Side chain substitutions in a nanobody designed against ThiS

The starting design is a 122-residue nanobody modelled against the sulfur carrier protein ThiS from Eubacteriales. All three of its binding loops meet the target, with CDR3 lying along the end of a strand. Nothing here has been measured: both the structures and the effects on binding are computed predictions.

Target sequence: MNIVLNGKELILAEGMSIENLIEQRGLRPDTIIVEHNLQVVKRERWSSILLKENDQLEILRFVGGG

Starting nanobody: EVQLVESGGGLVQPGGSLTLSCAASGSISSFRVTAWYRQAPGKKRELVAGILRIDIPYYMDSVKGRFTISRDNAKNSVYLQMNSLRAEDTAVYYCAAGSGRGLSIEEVMDYWGQGTLVTVSS

The two are predicted to dock like this:
Amino acid sequence: MNIVLNGKELILAEGMSIENLIEQRGLRPDTIIVEHNLQVVKRERWSSILLKENDQLEILRFVGGG
Amino acid sequence: EVQLVESGGGLVQPGGSLTLSCAASGSISSFRVTAWYRQAPGKKRELVAGILRIDIPYYMDSVKGRFTISRDNAKNSVYLQMNSLRAEDTAVYYCAAGSGRGLSIEEVMDYWGQGTLVTVSS
């Protein structure tokens, strides 16, 4: 399936959740804010949200990392 | 091109309050994030607080409960209300804003102000 992450198209496997994508990218859950289709989604909901074709996802890390 | 100008810094006693202002020469409502950073002498510049385009604030743990970030889109300005100030809050404070597409907030920042000095001293 094709989604848009931070304004960039990304091809993902079917059935991927927001949590799966965050883990795949090695992001620390306590350091990011996730916006799914113009709505902020809290960490406890990430595993229940399955990404769909043309979903708009914005992820921003607020804590500086090395 | 957008220019950011900070003001409101100064000398304040411990426990005191200051309000910093950041005036933009263009619209700030379209930026993905607007934030305040600070740099103490001999230390790396660090994020203090940020506010997203959708009006969601974020704070470093050390300032949470003491500092409040806000935005006035009509005045193209972002504010940092600093209460219960401590000596460790002494730093040059920078306003930053941007719409970069990176994952890190630092990668998002397109524009930086010149800084305003806050000194907390008895």

Residues are numbered sequentially along each chain, not by an antibody scheme. In CDR1, Arg32 forms a salt bridge with target Glu58 and a hydrogen bond to the backbone of target Ile59, while Val33 rests on target Leu60. In CDR2, Leu52, Ile54 and Tyr58 together cover the target's Ile33, Glu35, Val40 and Phe62, and framework Leu47 also meets that phenylalanine. In CDR3, Arg101 lies against target Gly7, and Leu103 and Ile105 bond backbone to backbone with target Arg61.

Every substitution is in the nanobody. Each variant is compared with the reference, meaning the best design up to that point.

S104Y replaces a CDR3 serine that only grazes target Leu60 and Arg61. In this variant, predicted recognition of the target is intact. The tyrosine lies against target Arg61, while binder Leu52 loses contact with target Phe62. The added ring seems to bring no net benefit, and the starting design remains the reference.

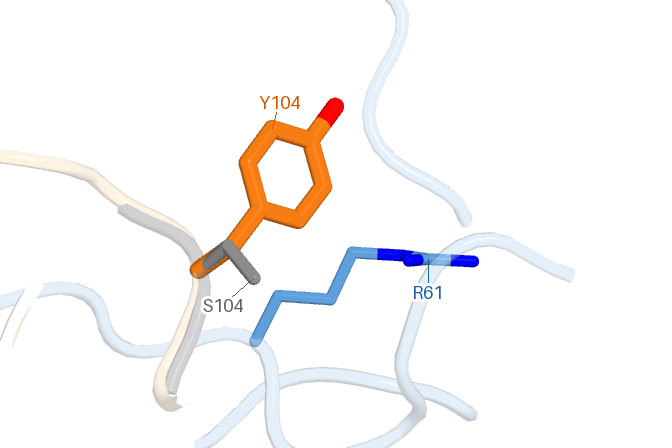
S104Y beside target Arg61, with the old side chain in gray, the new one in orange and the target in blue. Only one of the repeated predictions is pictured each time, with dashes for its possible hydrogen bonds; only those that persist from model to model count as bonds in the text.

L103D puts an aspartate in CDR3, where leucine nestles against target Leu27 and Ile59 and bonds to the backbone of target Arg61. Modelled in complex with the target, the variant is seemingly a weaker binder. It has no reliable pose to inspect, but a short, charged side chain is plausibly a poor partner for these oily neighbors. Leu103 stays.

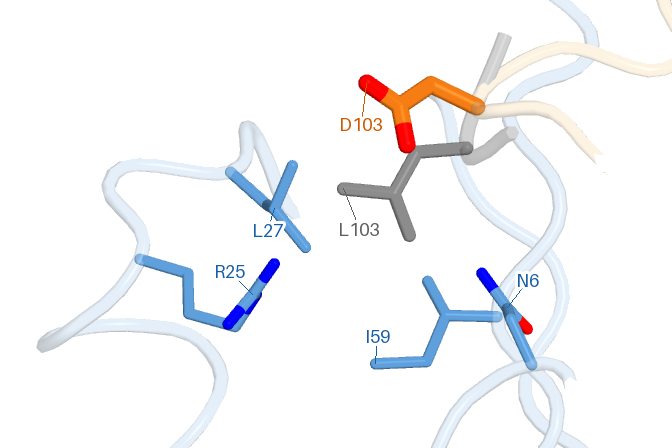
L103D with target Asn6, Arg25, Leu27 and Ile59.

I54P changes the CDR2 isoleucine that sits on target Glu35 and Val40. Predicted binding strength is lower than for the reference, so the isoleucine is kept. The variant cannot be placed on the target with confidence. Proline restricts the backbone and lacks an amide hydrogen, and either property could upset the loop.

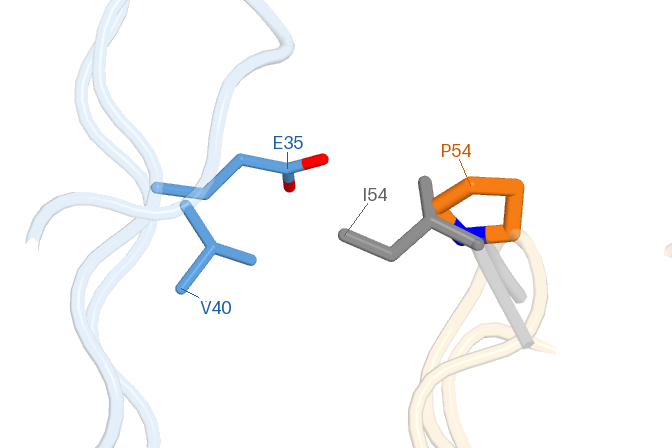
I54P laid onto the earlier design's pose, with target Glu35 and Val40.

I56F enlarges a CDR2 residue that scarcely reaches target Val40. One would expect this variant to bind more tightly than the reference. The new ring settles against Val40 and the neighboring contacts shift: binder Tyr58 gains target Ile33, binder Leu52 leaves target Ile33 and Phe62, and binder Ile54 leaves target Val40. Phenylalanine probably covers hydrophobic surface that isoleucine is too short to use. I56F is carried forward.

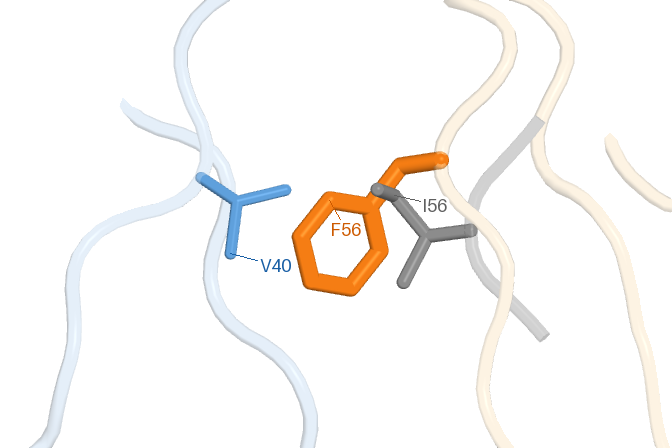
I56F next to target Val40.

R101N shortens and neutralizes a CDR3 arginine that now only brushes target Asn6 and Gly7. With R101N, predicted binding holds steady. The asparagine keeps a faint contact with target Asn6, which suggests that neither side chain contributes much here. The reference keeps Arg101.

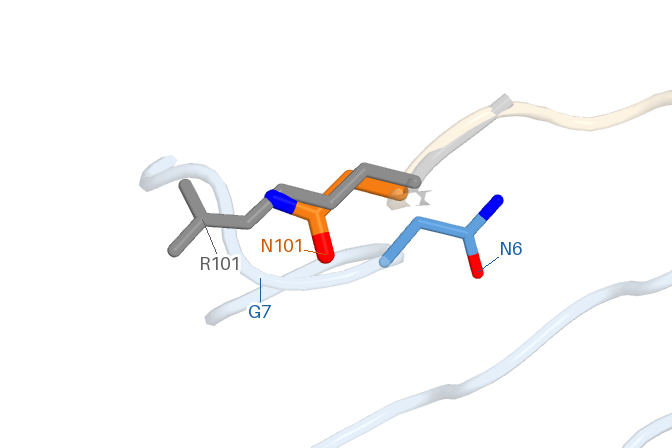
R101N with target Asn6 and Gly7.

I105F introduces a ring in CDR3, where isoleucine fits against target Leu60 and Phe62 and makes a backbone hydrogen bond with target Arg61. Predicted recognition of the target is far poorer, and no dependable pose emerges. A likely explanation is that the rigid ring cannot fit while the binder's backbone stays close to the target strand. Ile105 is retained.

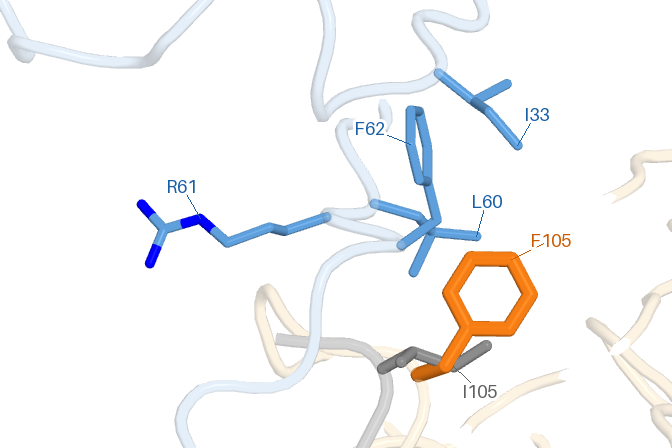
I105F among target Ile33, Leu60, Arg61 and Phe62.

V33M lengthens a CDR1 valine that is in marginal contact with target Leu60. The modelled variant appears to be a weaker binder and is set aside. Methionine touches Leu60 just as lightly, so the contacts do not explain the loss.

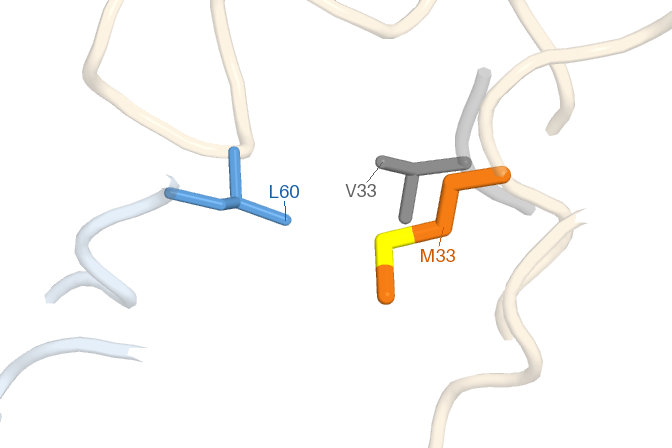
V33M next to target Leu60.

I54S puts a small polar residue in place of the isoleucine resting on target Glu35. Computed binding strength seems level with the reference. Serine hydrogen bonds to Glu35 through both its backbone and its side chain, while binder Leu52 gains contact with that glutamate and binder Arg53 with target Leu38. The new bonds may only repay the cost of taking polar groups out of water. The reference is unchanged.

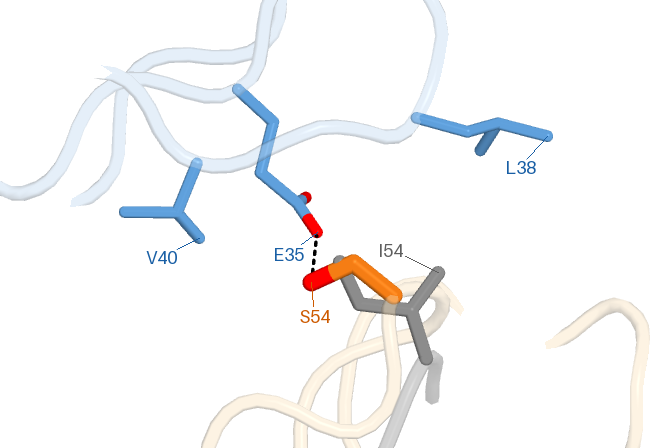
I54S with target Glu35, Leu38 and Val40.

I54V trims one carbon from the same isoleucine beside target Glu35. One would expect this variant to bind just as tightly as the reference. Valine still leans on Glu35, so the extra carbon appears dispensable. With nothing gained, Ile54 stays.

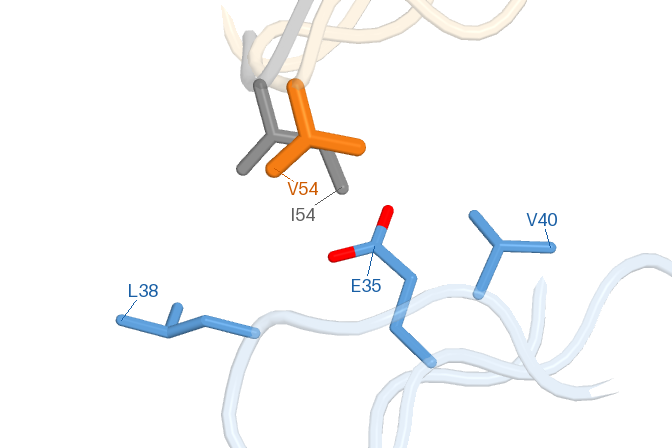
I54V with target Glu35, Leu38 and Val40.

S104D places a negative charge where serine skims target Leu60 and Arg61. With S104D, predicted binding improves. The aspartate forms a salt bridge with Arg61, the same target residue whose backbone is held by binder Leu103 and Ile105. Since tyrosine reaches this arginine without benefit, the complementary charge is probably what helps. S104D joins I56F in the reference.

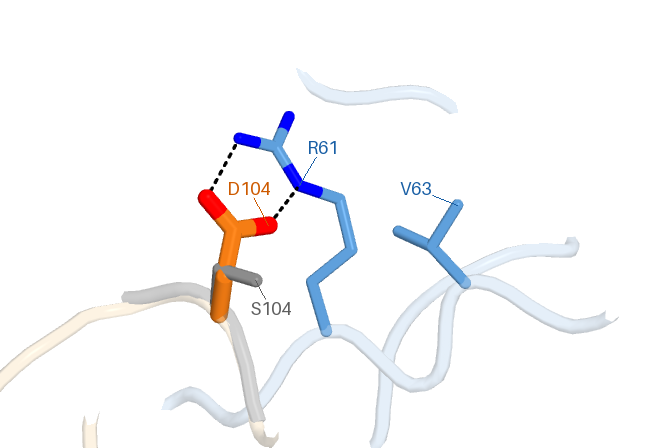
S104D with target Arg61 and Val63.

F56L exchanges the CDR2 phenylalanine, which now spans target Ile33 and Val40, for leucine. In this variant, predicted recognition is poorer. Leucine holds on to target Val40 but does not cover Ile33. Like the original isoleucine, it seems to lack the breadth for this patch, and Phe56 is kept.

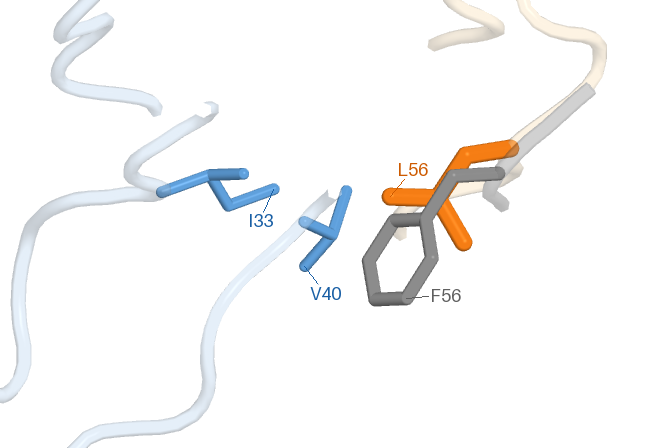
F56L with target Ile33 and Val40.

I105W puts tryptophan in place of the isoleucine that contacts target Leu60 and Phe62 and pairs with the backbone of target Arg61. Modelled on the target, this is seemingly a much weaker binder. Tryptophan touches all three residues, and binder Arg32 gains contact with target Leu60, but position 105 loses its backbone hydrogen bond. The bulk probably pushes the backbones apart, which would also fit the I105F result. The substitution is dropped.

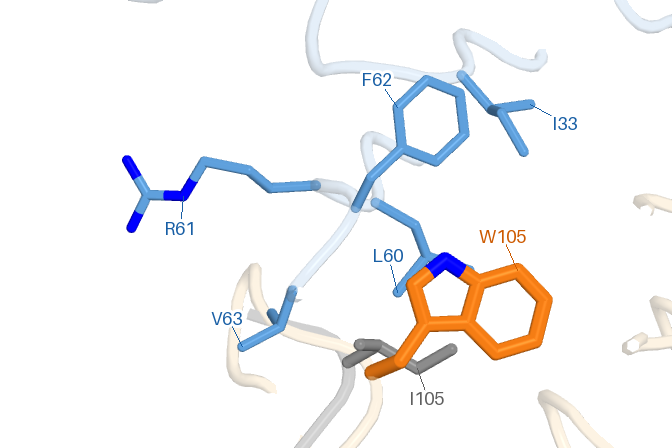
I105W among target Ile33, Leu60, Arg61, Phe62 and Val63.

D104W swaps the aspartate paired with target Arg61 for a large, uncharged ring system. Predicted binding strength is far lower than for the reference. Tryptophan lies against the arginine, but the salt bridge is gone. Losing the charge likely explains part of the drop, and tryptophan's size may add a cost that tyrosine avoids. Asp104 remains.

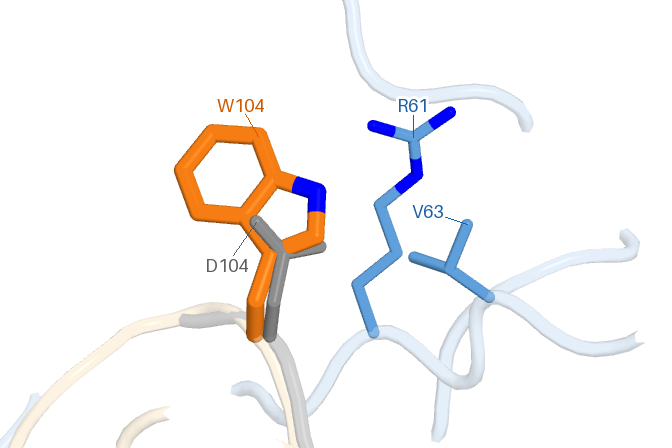
D104W with target Arg61 and Val63.

Y58F removes the hydroxyl from a CDR2 tyrosine that rests on target Ile33 and Phe62. One would expect the variant to bind more tightly than the reference. The ring keeps both contacts and adds target Leu60. Elsewhere, binder Met60 meets target Phe62, and binder Arg32 gives up a hydrogen bond to target Asn6. Without its polar tip, the ring presumably sits more comfortably on this hydrophobic surface. Y58F becomes part of the reference.

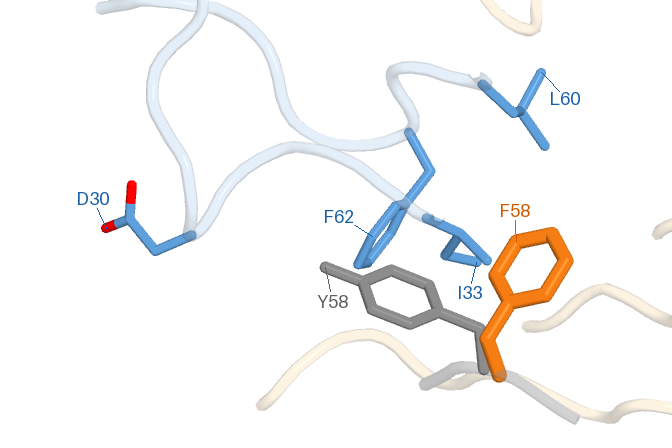
Y58F with target Asp30, Ile33, Leu60 and Phe62.

R101Q alters an arginine that, in the current reference, lies against target Asn6 and forms a salt bridge with target Glu58. With R101Q, computed binding is about the same. Glutamine merely grazes target Asn6 and Gly7. The lost salt bridge seems to be worth little, perhaps because binder Arg32 already pairs with that glutamate. Arg101 is kept.

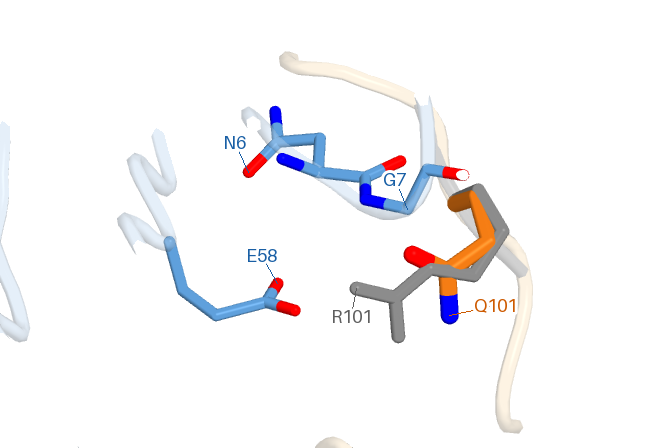
R101Q with target Asn6, Gly7 and Glu58.

L103E replaces the leucine that now sits against target Ile59 and Arg61 and bonds to the latter's backbone. Predicted recognition of the target is poorer. Glutamate preserves the backbone bond, touches target Leu27 and forms a salt bridge with target Arg25, but gives up the leucine's packing. Taken with L103D, this suggests that an acid cannot make up for hydrophobic contact here, and Leu103 stays.

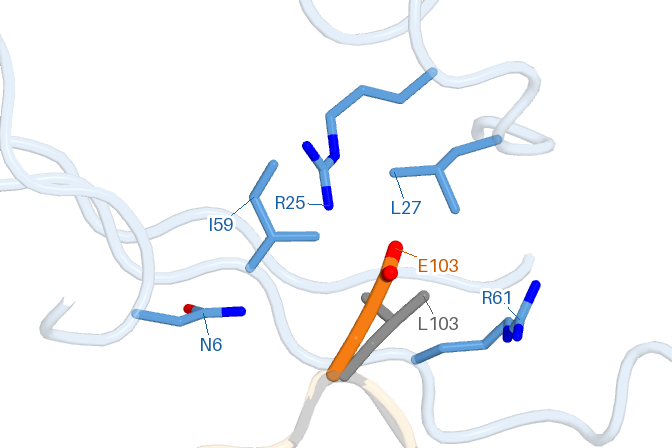
L103E with target Asn6, Arg25, Leu27, Ile59 and Arg61.

R101N comes up again, this time replacing an arginine engaged with target Asn6 and Glu58. In the modelled complex, the variant is seemingly no different as a binder. Asparagine retains only a light touch on target Asn6, further evidence that the arginine's contacts are optional. The reference stays as it is.

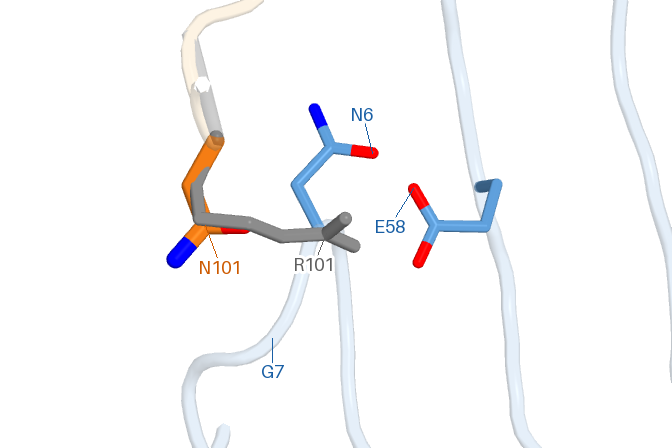
R101N with target Asn6, Gly7 and Glu58.

I105L moves the branch point of the side chain that meets target Leu60 and Phe62, next to the backbone bond with target Arg61. Binding strength is predicted to be lower than for the reference. Leucine keeps all these interactions, and binder Arg32 regains its hydrogen bond to target Asn6, but binder Val33 and Phe58 both lose contact with target Leu60. Even at equal size, a different shape appears to disturb the surrounding fit. Ile105 is retained.

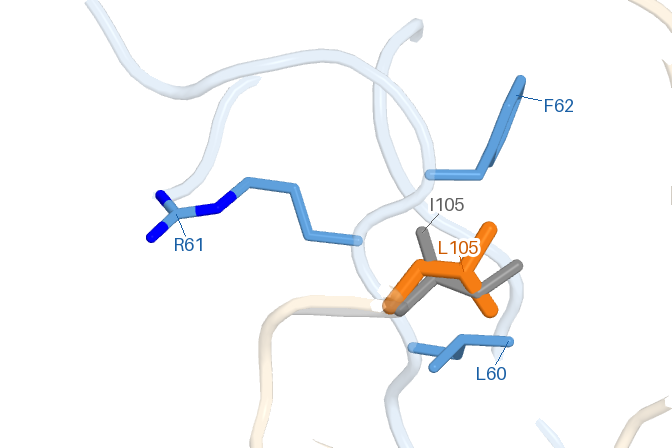
I105L with target Leu60, Arg61 and Phe62.

R32N shortens the CDR1 arginine that pairs with target Glu58 and hydrogen bonds to the backbone of target Ile59. One would expect this variant to bind far more weakly than the reference. Asparagine finds no stable contact with the target. Binder Val33 and Phe58 also come away from target Leu60, and binder Leu52 from target Glu35. Arginine's reach and charge probably anchor CDR1 and help position the neighboring loop, and Arg32 stays.

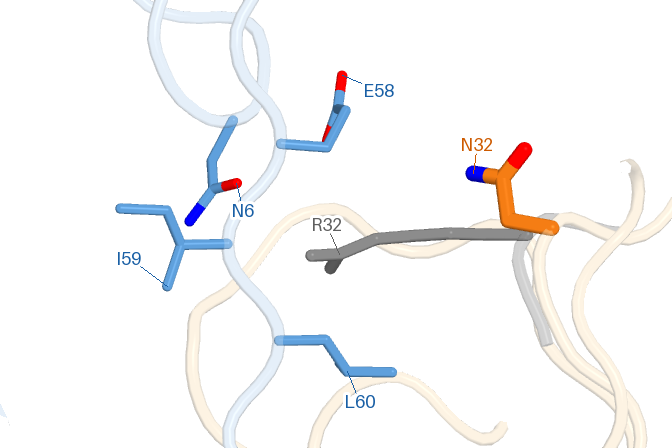
R32N with target Asn6, Glu58, Ile59 and Leu60.

The best design of the series is I56F+Y58F+S104D. It is predicted to bind far better than the starting nanobody, and its interface is modelled with confidence.

Final nanobody: EVQLVESGGGLVQPGGSLTLSCAASGSISSFRVTAWYRQAPGKKRELVAGILRIDFPFYMDSVKGRFTISRDNAKNSVYLQMNSLRAEDTAVYYCAAGSGRGLDIEEVMDYWGQGTLVTVSS

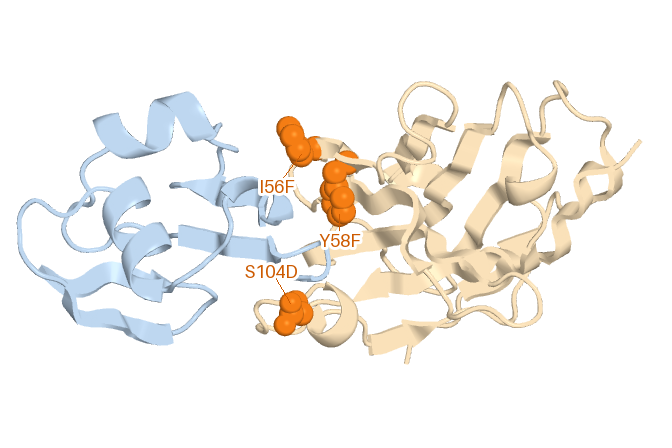
The whole final complex, with the target in pale blue, the binder in pale orange and the side chains that differ from the start as orange spheres.

Against ThiS, the predictions favor a binder that grips the target stretch from Glu58 to Phe62. That calls for a long, positive side chain at binder position 32 to meet target Glu58, and a small, negative one at 104 to meet target Arg61. On either side of that aspartate, Leu103 and Ile105 combine backbone hydrogen bonds with close aliphatic packing. Phenylalanines at binder positions 56 and 58 are the preferred cover for the target's hydrophobic Ile33, Val40, Leu60 and Phe62.

The models leave more freedom at binder position 101, which accepts asparagine or glutamine, and at 54, which accepts serine or valine. They argue against proline at 54, methionine at 33, leucine at 56 and acids at 103, and most strongly against asparagine at 32, tryptophan at 104 and aromatic rings at 105. At that last position, even leucine is predicted to bind less well than isoleucine.